User: A phenylalanine juts from a helix near the end of my target, a WYL domain-containing protein from Escherichia coli, and a minibinder is modelled against it.

The target sequence is: GIARILPLRNGRLITCLTDNQEPSPCLIWLPAPNITATFPECFSQLILAIRQCIHISLMTERWYPSLEPCRLIYYSGSWYLIALQKGKLQVFPLADIKSVSLTSERFERRGHIHSLVAEERFISALPHFPFIHKLINTFNL

The starting binder is: SYFEKMSLKELKKMLKILEKDKKEAERLQDMYRNDKSGMSKKLKEYILDLLKQALKKVNRHIKVVKELIKEKSQ

Backbone model:
Amino acid sequence: GIARILPLRNGRLITCLTDNQEPSPCLIWLPAPNITATFPECFSQLILAIRQCIHISLMTERWYPSLEPCRLIYYSGSWYLIALQKGKLQVFPLADIKSVSLTSERFERRGHIHSLVAEERFISALPHFPFIHKLINTFNL
Amino acid sequence: SYFEKMSLKELKKMLKILEKDKKEAERLQDMYRNDKSGMSKKLKEYILDLLKQALKKVNRHIKVVKELIKEKSQ
Repeated sequence: GIARILPLRNGRLITCLTDNQEPSPCLIWLPAPNITATFPECFSQLILAIRQCIHISLMTERWYPSLEPCRLIYYSGSWYLIALQKGKLQVFPLADIKSVSLTSERFERRGHIHSLVAEERFISALPHFPFIHKLINTFNL
Repeated sequence: SYFEKMSLKELKKMLKILEKDKKEAERLQDMYRNDKSGMSKKLKEYILDLLKQALKKVNRHIKVVKELIKEKSQ
């Protein structure tokens, strides 16, 4: 099953995952990440945007002017951002994100999406989404 | 087009990458079509629709690259 495992190796990770006032912005599927490196600057921006329900602009290989960020998920060695683009699910490995900006637009949290993205069957599919999106978007001829 | 600017050597490397990507996309397609794990129907249909779009694109690119390789090999 999915685990919100909070090994006491890094206080920043514990703080991020122990917020019980709202659904956690982060989920960790064991085994836990190696927390020897600093998180990228966008990590805290994404956490804020998810908690505050604020649309983001995202640059990867492509520009996404408005995304509804839902959750950050750690799976099998990688962090993934789960977001909606006009209601359509999108999955972004954090390693592919070049920059993040918070917009002035807010959204209402979608409870059914939060539940769906916590399911083991969705989590196990995470590595497949970046590959599929690469094929769809590469060589936009 | 983008591929027309590539050398013969680059086109052959690109073809190998495209064929590998096609095989992986087909493997995923079979996996999700045959999934018995209880994945939600909506999620499965969403993933399969994306794979359909991906395969359409990669097949188009393979066709173009093969034609260019033939042209430049003369």

How do they fit together?

Advisor: The binder's first helix lies against that residue, target Phe131, and its second runs along target Phe129, Ile132, Leu135 and Ile136. Residues numbered above 74 always belong to the target, and all substitutions are in the binder. Every structure and binding outcome here is a computational estimate, and none has been measured. Each variant is compared with the baseline, the best design so far.

User: What happens with Y2M, M39E and A54D?

Advisor: Predicted affinity falls sharply, and the variant cannot be placed reliably. In the baseline, binder Tyr2 touches target Phe139, Met39 touches Arg121, and Ala54 touches Leu135. Aspartate beside that leucine may bury a charge, though the substitutions cannot be separated.

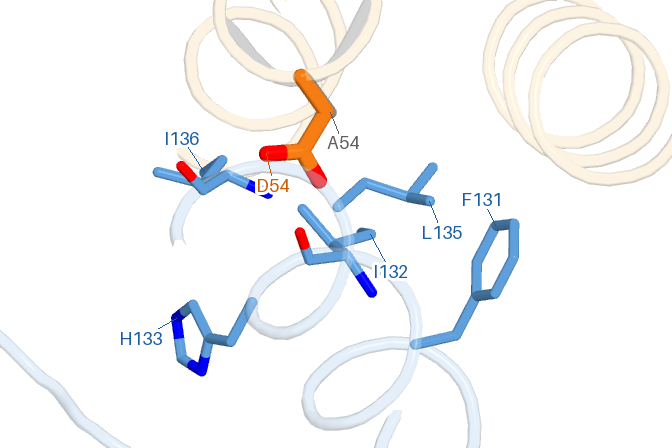
A54D is overlaid on the baseline pose near target Ile132 and Leu135, with the old side chain gray, the new one orange and target residues blue. Dashes in these pictures mark polar contacts in a single prediction; the text counts only contacts that most of the models share.

User: And A54L with K57R?

Advisor: This ranks far worse, with no dependable pose. Leucine may be too large for the space binder Ala54 fills against target Leu135. Arginine also replaces Lys57, which hydrogen-bonds to the target's Ile136 backbone.

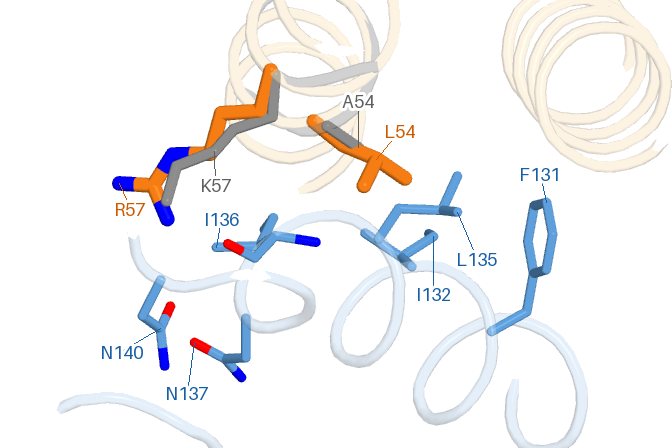
A54L and K57R are overlaid on the baseline pose near target Leu135, Ile136 and Asn140.

User: What about E24R and K42A?

Advisor: The pair is predicted to be harmless, but is not kept. Binder Arg24 leans on target Phe131 as the glutamate does, and position 42 has no lasting contact either way. Binder Tyr32 loses its hydrogen bond to His128.

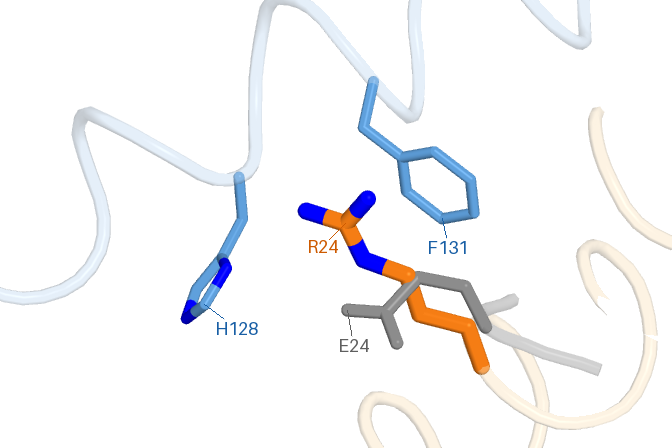
E24R is shown beside target His128 and Phe131.

User: How do E24G, L51K and K57D fare?

Advisor: Predicted binding is much weaker, and the pose is uncertain. Glycine removes the side chain facing target Phe131, lysine puts a charge where binder Leu51 meets Ile132, and aspartate is probably too short for Lys57's backbone bond. Any could contribute.

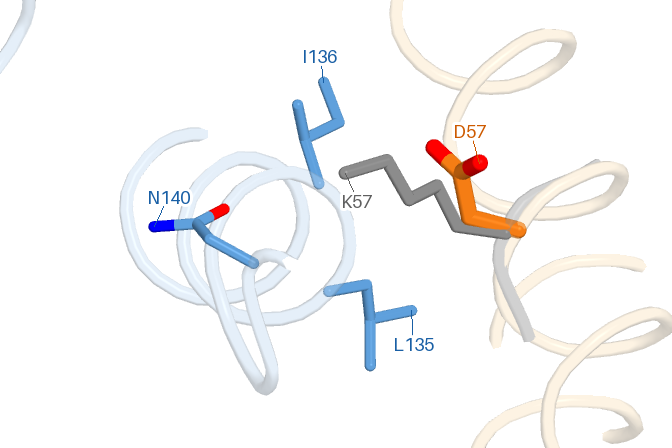
K57D is overlaid on the baseline pose near target Leu135, Ile136 and Asn140.

User: What do F3A and L28A do?

Advisor: Predicted affinity decreases. Binder Phe3 covers target Phe139 and Leu141, whereas alanine only grazes Leu141. Ala28 retains His128 but loses Phe131. Binder Met31 gains contact with His128, while Tyr2 and Met14 leave Phe139 and Tyr46 leaves Phe129. Reduced hydrophobic burial is a plausible cause.

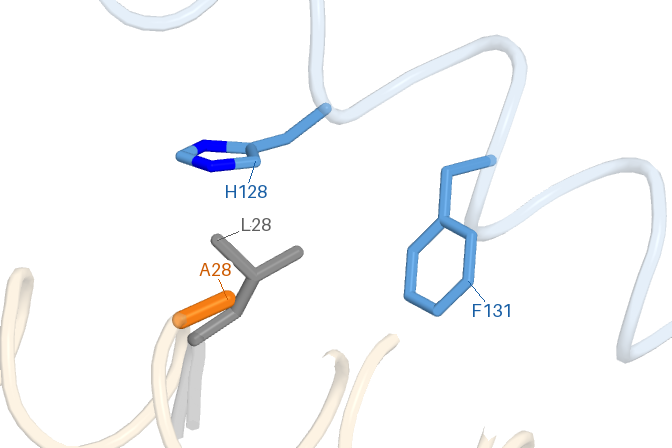
L28A is shown beside target His128 and Phe131.

User: And I47Y with K57L?

Advisor: They are predicted to be very harmful, leaving no trustworthy pose. Tyrosine may crowd target Phe129, where binder Ile47 rests, and leucine's side chain cannot hydrogen-bond to the Ile136 backbone.

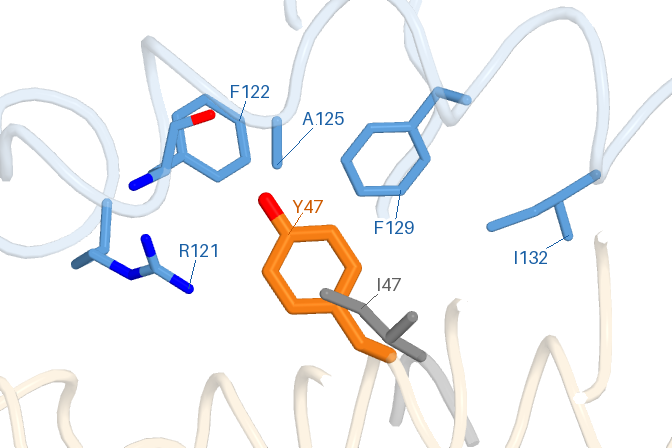
I47Y is shown near target Phe122, Phe129 and Ile132.

User: What about M31S, G38W, M39W and H61W?

Advisor: Predicted affinity holds steady, and the baseline stays. Binder positions 31 and 38 lose faint contacts with target His128 and Arg121. Trp39 keeps Arg121 and adds Glu119, while Trp61 keeps Phe139 but loses Leu141. Binder Asp35 gains a salt bridge to Arg121, and Lys57 a hydrogen bond to Asn140. These edges seem to have room for bulk.

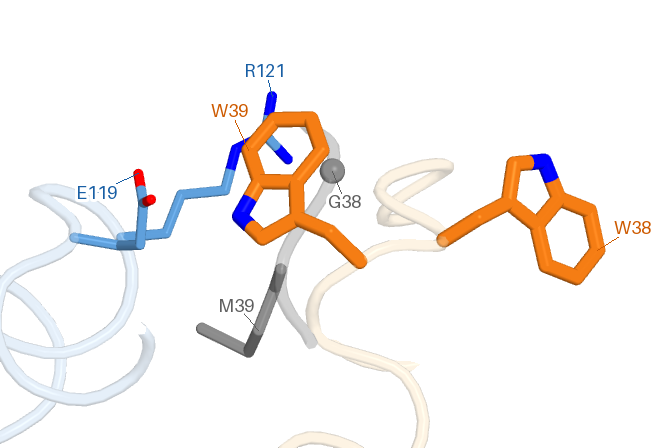
G38W and M39W are shown near target Glu119 and Arg121, with the old binder overlaid on the new pose.

User: How about L28F and Y32E?

Advisor: Predicted affinity falls steeply, with no reliable placement. Binder Leu28 fits against target His128 and Phe131, where a rigid ring may clash. Glutamate also removes the Tyr32 ring that lies against Ala125 and His128.

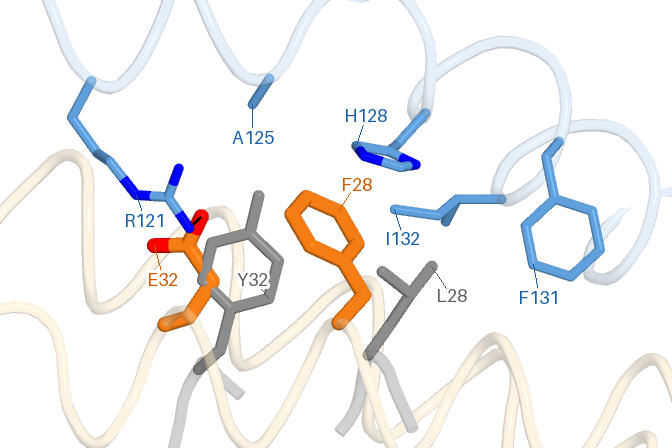
L28F and Y32E are shown near target Ala125, His128 and Phe131.

User: What follows from S1N, R27Y and Y46V?

Advisor: The variant ranks better and becomes the baseline. Binder positions 1 and 27 have no lasting target contact before or after. Tyr46 touches target Leu89 and Phe129 and hydrogen-bonds to the Leu89 backbone, while valine merely brushes Leu89. New hydrogen bonds link binder Ser40 to Glu119 and Lys57 to Asn140. A smaller residue may let the helix settle differently, but its effect is not isolated.

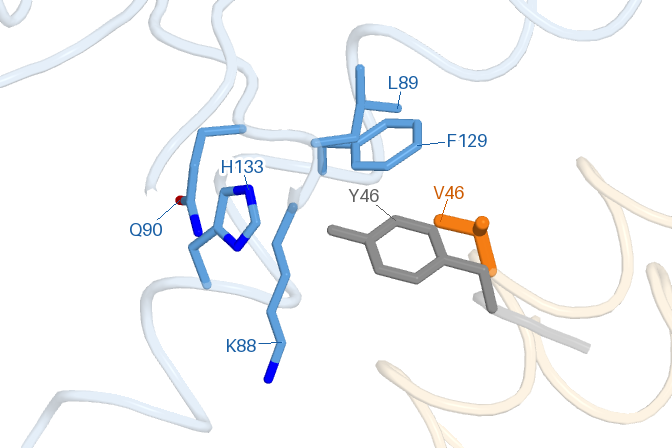
Y46V is shown near target Leu89 and Phe129.

User: And D21I with L43Y?

Advisor: This ranks much worse, and the pose is unresolved. Isoleucine replaces binder Asp21, which borders target Phe131 and Leu135, and cannot form the salt bridge to Lys134 seen in the starting design. Tyrosine may overfill Leu43's place against Arg121 and Phe122.

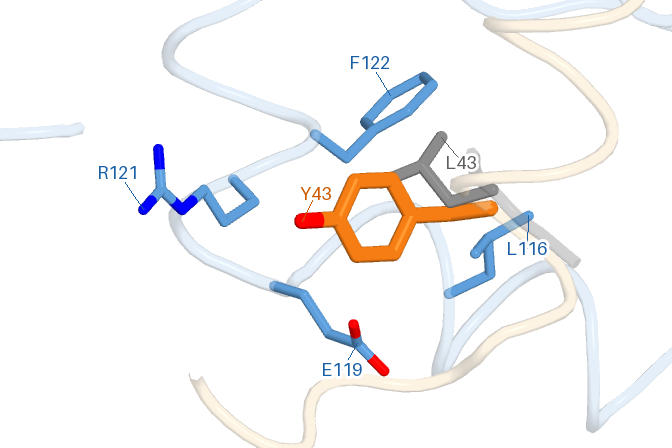
L43Y is shown near target Leu116, Arg121 and Phe122.

User: What about L28G, Q53L and K57R?

Advisor: Predicted affinity decreases greatly, without a credible pose. Glycine strips away binder Leu28's contacts with target His128 and Phe131 and may loosen the helix. The other substitutions alter Gln53 and Lys57, both beside Ile136, so the cause is unclear.

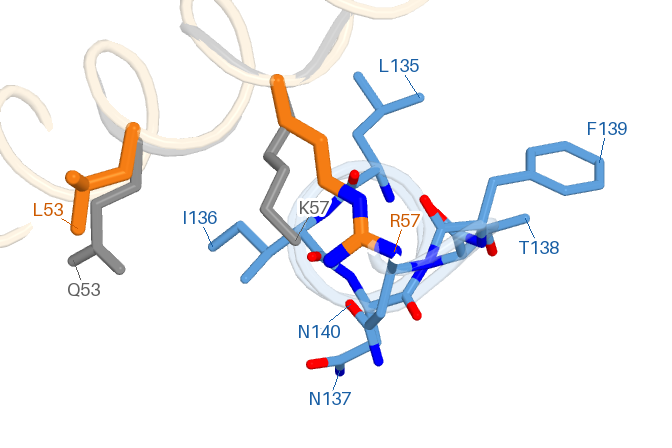
Q53L and K57R are overlaid on the baseline pose near target Ile136 and Asn140.

User: How do A25S, L28M and Y32R do?

Advisor: Predicted binding is far weaker, and placement is unreliable. Serine adds polarity where binder Ala25 meets target Phe131, methionine changes the shape next to it, and arginine trades the ring on Ala125 and His128 for a positive charge near Arg121.

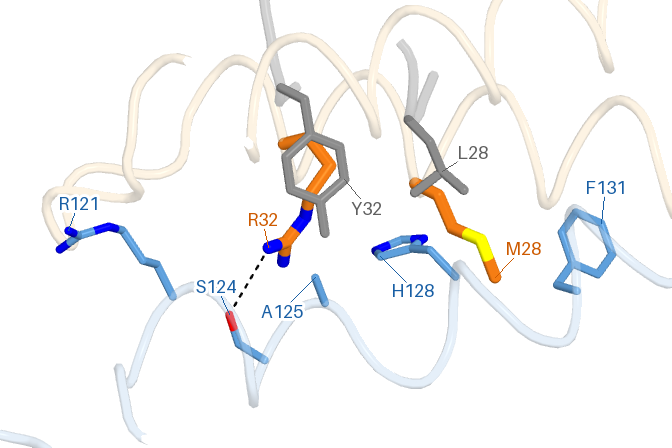
L28M and Y32R are shown near target Arg121, His128 and Phe131.

User: And F3W with Y32N?

Advisor: The pair is predicted to be highly harmful, with no convincing pose. Tryptophan enlarges binder Phe3 beside target Phe139, and asparagine probably covers Ala125 and His128 poorly. Losing the ring at position 32 is a recurring suspect, though never an isolated one.

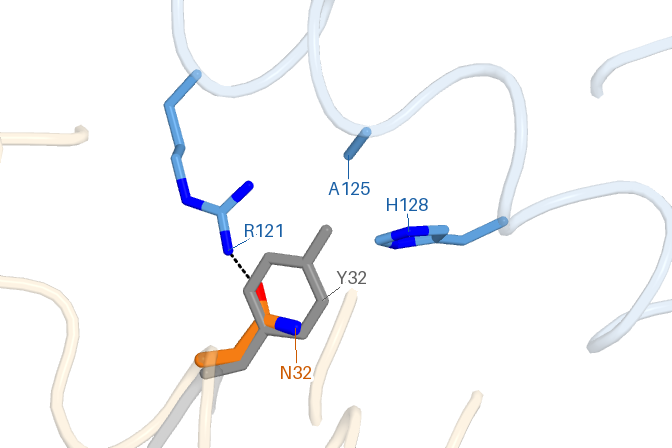
Y32N is shown near target Arg121, Ala125 and His128.

User: What do E24R and K42A do on the current baseline?

Advisor: Predicted affinity rises, and both are carried forward. Binder position 24 still touches target Phe131, and position 42 shifts from grazing His112 to grazing Leu116. Binder Leu43 gains Glu119, but Ile47 loses Phe129, and Tyr32 loses its Ala125 packing and His128 hydrogen bond. The contacts do not explain the gain. The same pair is neutral on the starting design, so context appears to matter.

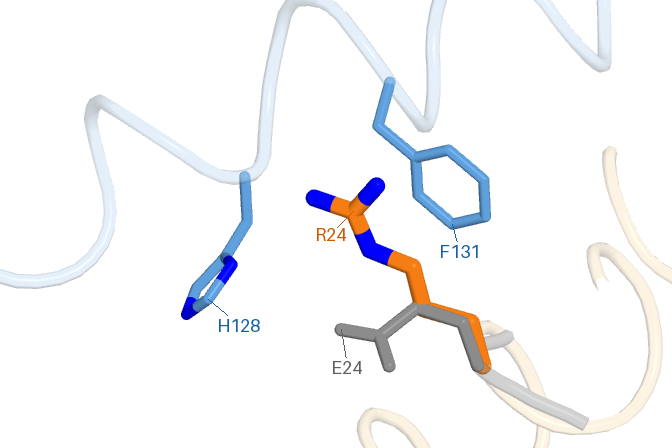
E24R is shown beside target His128 and Phe131.

User: What about V46I and K57Q?

Advisor: Predicted affinity is essentially unchanged, so the baseline stands. Binder Ile46 keeps target Leu89 and adds Leu116, and Ile47 regains Phe129. Gln57 preserves the packing and backbone hydrogen bond with Ile136 but loses the bond to Asn140. A positive charge at 57 therefore seems dispensable.

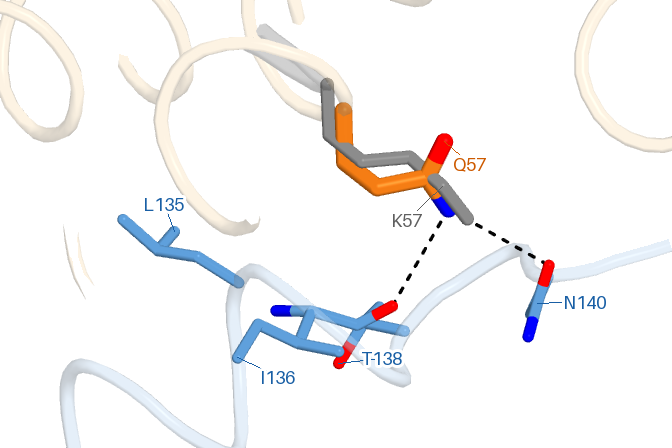
K57Q is shown near target Ile136 and Asn140.

User: And F3L, E19Q, Y32F and R60Q?

Advisor: Predicted affinity increases, making this the baseline. Binder Phe32 sits against target Ala125, where tyrosine only skims Arg121, Ala125 and His128. Leu3 gives up Phe139, position 19 stays off the target, and Gln60 brushes Leu141. Binder Ile47 regains Phe129, while Met14 leaves Phe139 and Ser37 loses its bond to Arg121. A ring without the hydroxyl may seat better, though the credit belongs to the group.

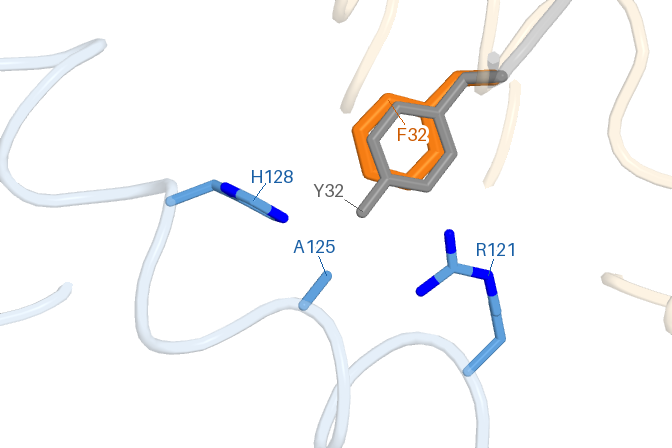
Y32F is shown near target Arg121, Ala125 and His128.

User: How about S40N, L50V, L51E and A54K?

Advisor: This ranks far worse, and no pose is dependable. Binder Ser40 hydrogen-bonds to target Glu119, and Leu50 spans Phe129, His133 and Ile136, which valine may not reach. Positions 51 and 54 bring charges against Ile132 and Leu135, probably a poor match for this oily surface.

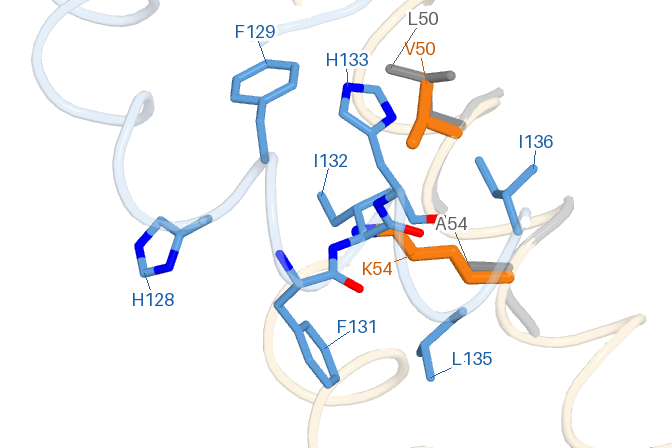
L50V and A54K are overlaid on the baseline pose near target Phe129, Leu135 and Ile136.

User: What happens with D35E, Q53G and K57E?

Advisor: Predicted binding is weaker. Binder Glu35 keeps the salt bridge to target Arg121, and Glu57 touches Ile136 as lysine does. Gly53 hardly reaches Ile136, so lost packing or a less stable helix may be responsible, although the charge reversal could also matter.

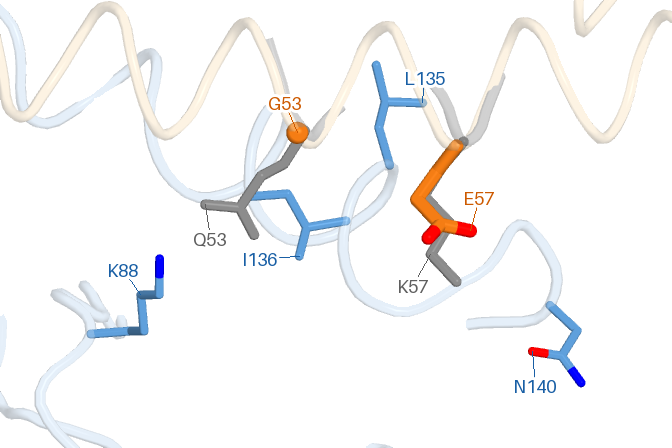
Q53G and K57E are shown near target Lys88 and Ile136.

User: And L28Y, F32E and K57Y?

Advisor: Predicted affinity falls heavily, and the binder has no reliable position. Tyrosines add bulk where binder Leu28 meets target His128 and Phe131 and where Lys57 meets Ile136. Glutamate replaces the ring on Ala125 with a charge, which probably suits that nonpolar spot badly.

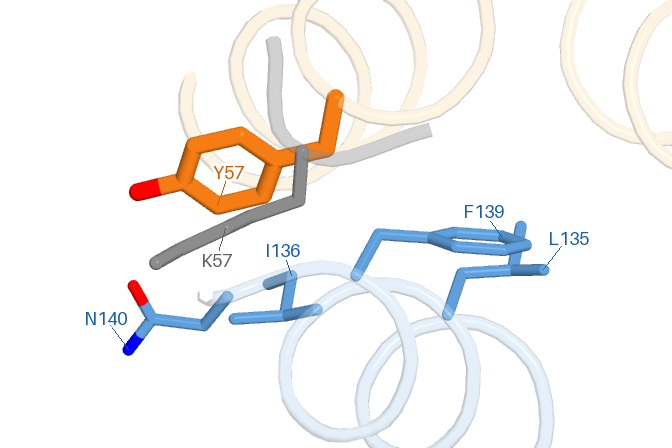
K57Y is shown near target Ile136, Phe139 and Asn140.

User: Which design is best overall?

Advisor: The one carrying S1N, F3L, E19Q, E24R, R27Y, Y32F, K42A, Y46V and R60Q. It ranks far better than the start, with a confidently predicted interface.

Its sequence is: NYLEKMSLKELKKMLKILQKDKKRAEYLQDMFRNDKSGMSKALKEVILDLLKQALKKVNQHIKVVKELIKEKSQ

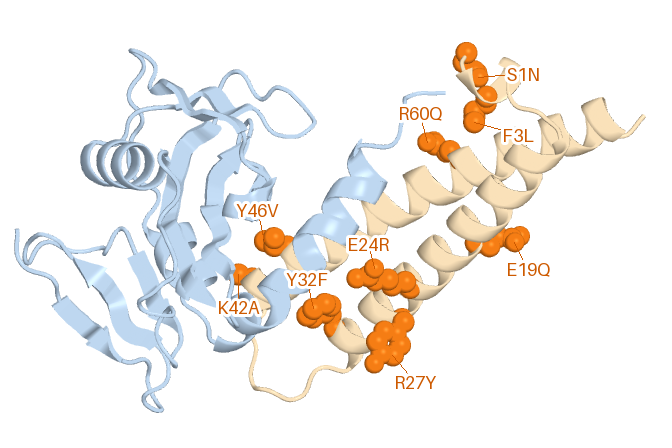
The final complex shows the target in pale blue and the binder in pale orange, with side chains that differ from the start as orange spheres.

User: What does this target want from a binder?

Advisor: The predictions favor snug nonpolar contact with its helical face, though grouped substitutions make each preference an inference. On the binder's first helix, that means Ala25 and Leu28 against target Phe131, and an aromatic ring at 32 against Ala125. On the second, it means Leu43 by Phe122, Ile47 and Leu50 on Phe129, Leu51 on Ile132, and a small Ala54 on Leu135.

Around the rim, the favored design pairs binder Asp21 with target Lys134, Asp35 with Arg121, and Ser40 with Glu119. Gln53 and a lysine or glutamine at 57 cover Ile136, while valine or isoleucine suffices at 46.

The predictions disfavor charges at binder positions 51 and 54, polar replacements for the ring at 32, glycine at helical contacts, and extra bulk at 28, 43, 47 or 54.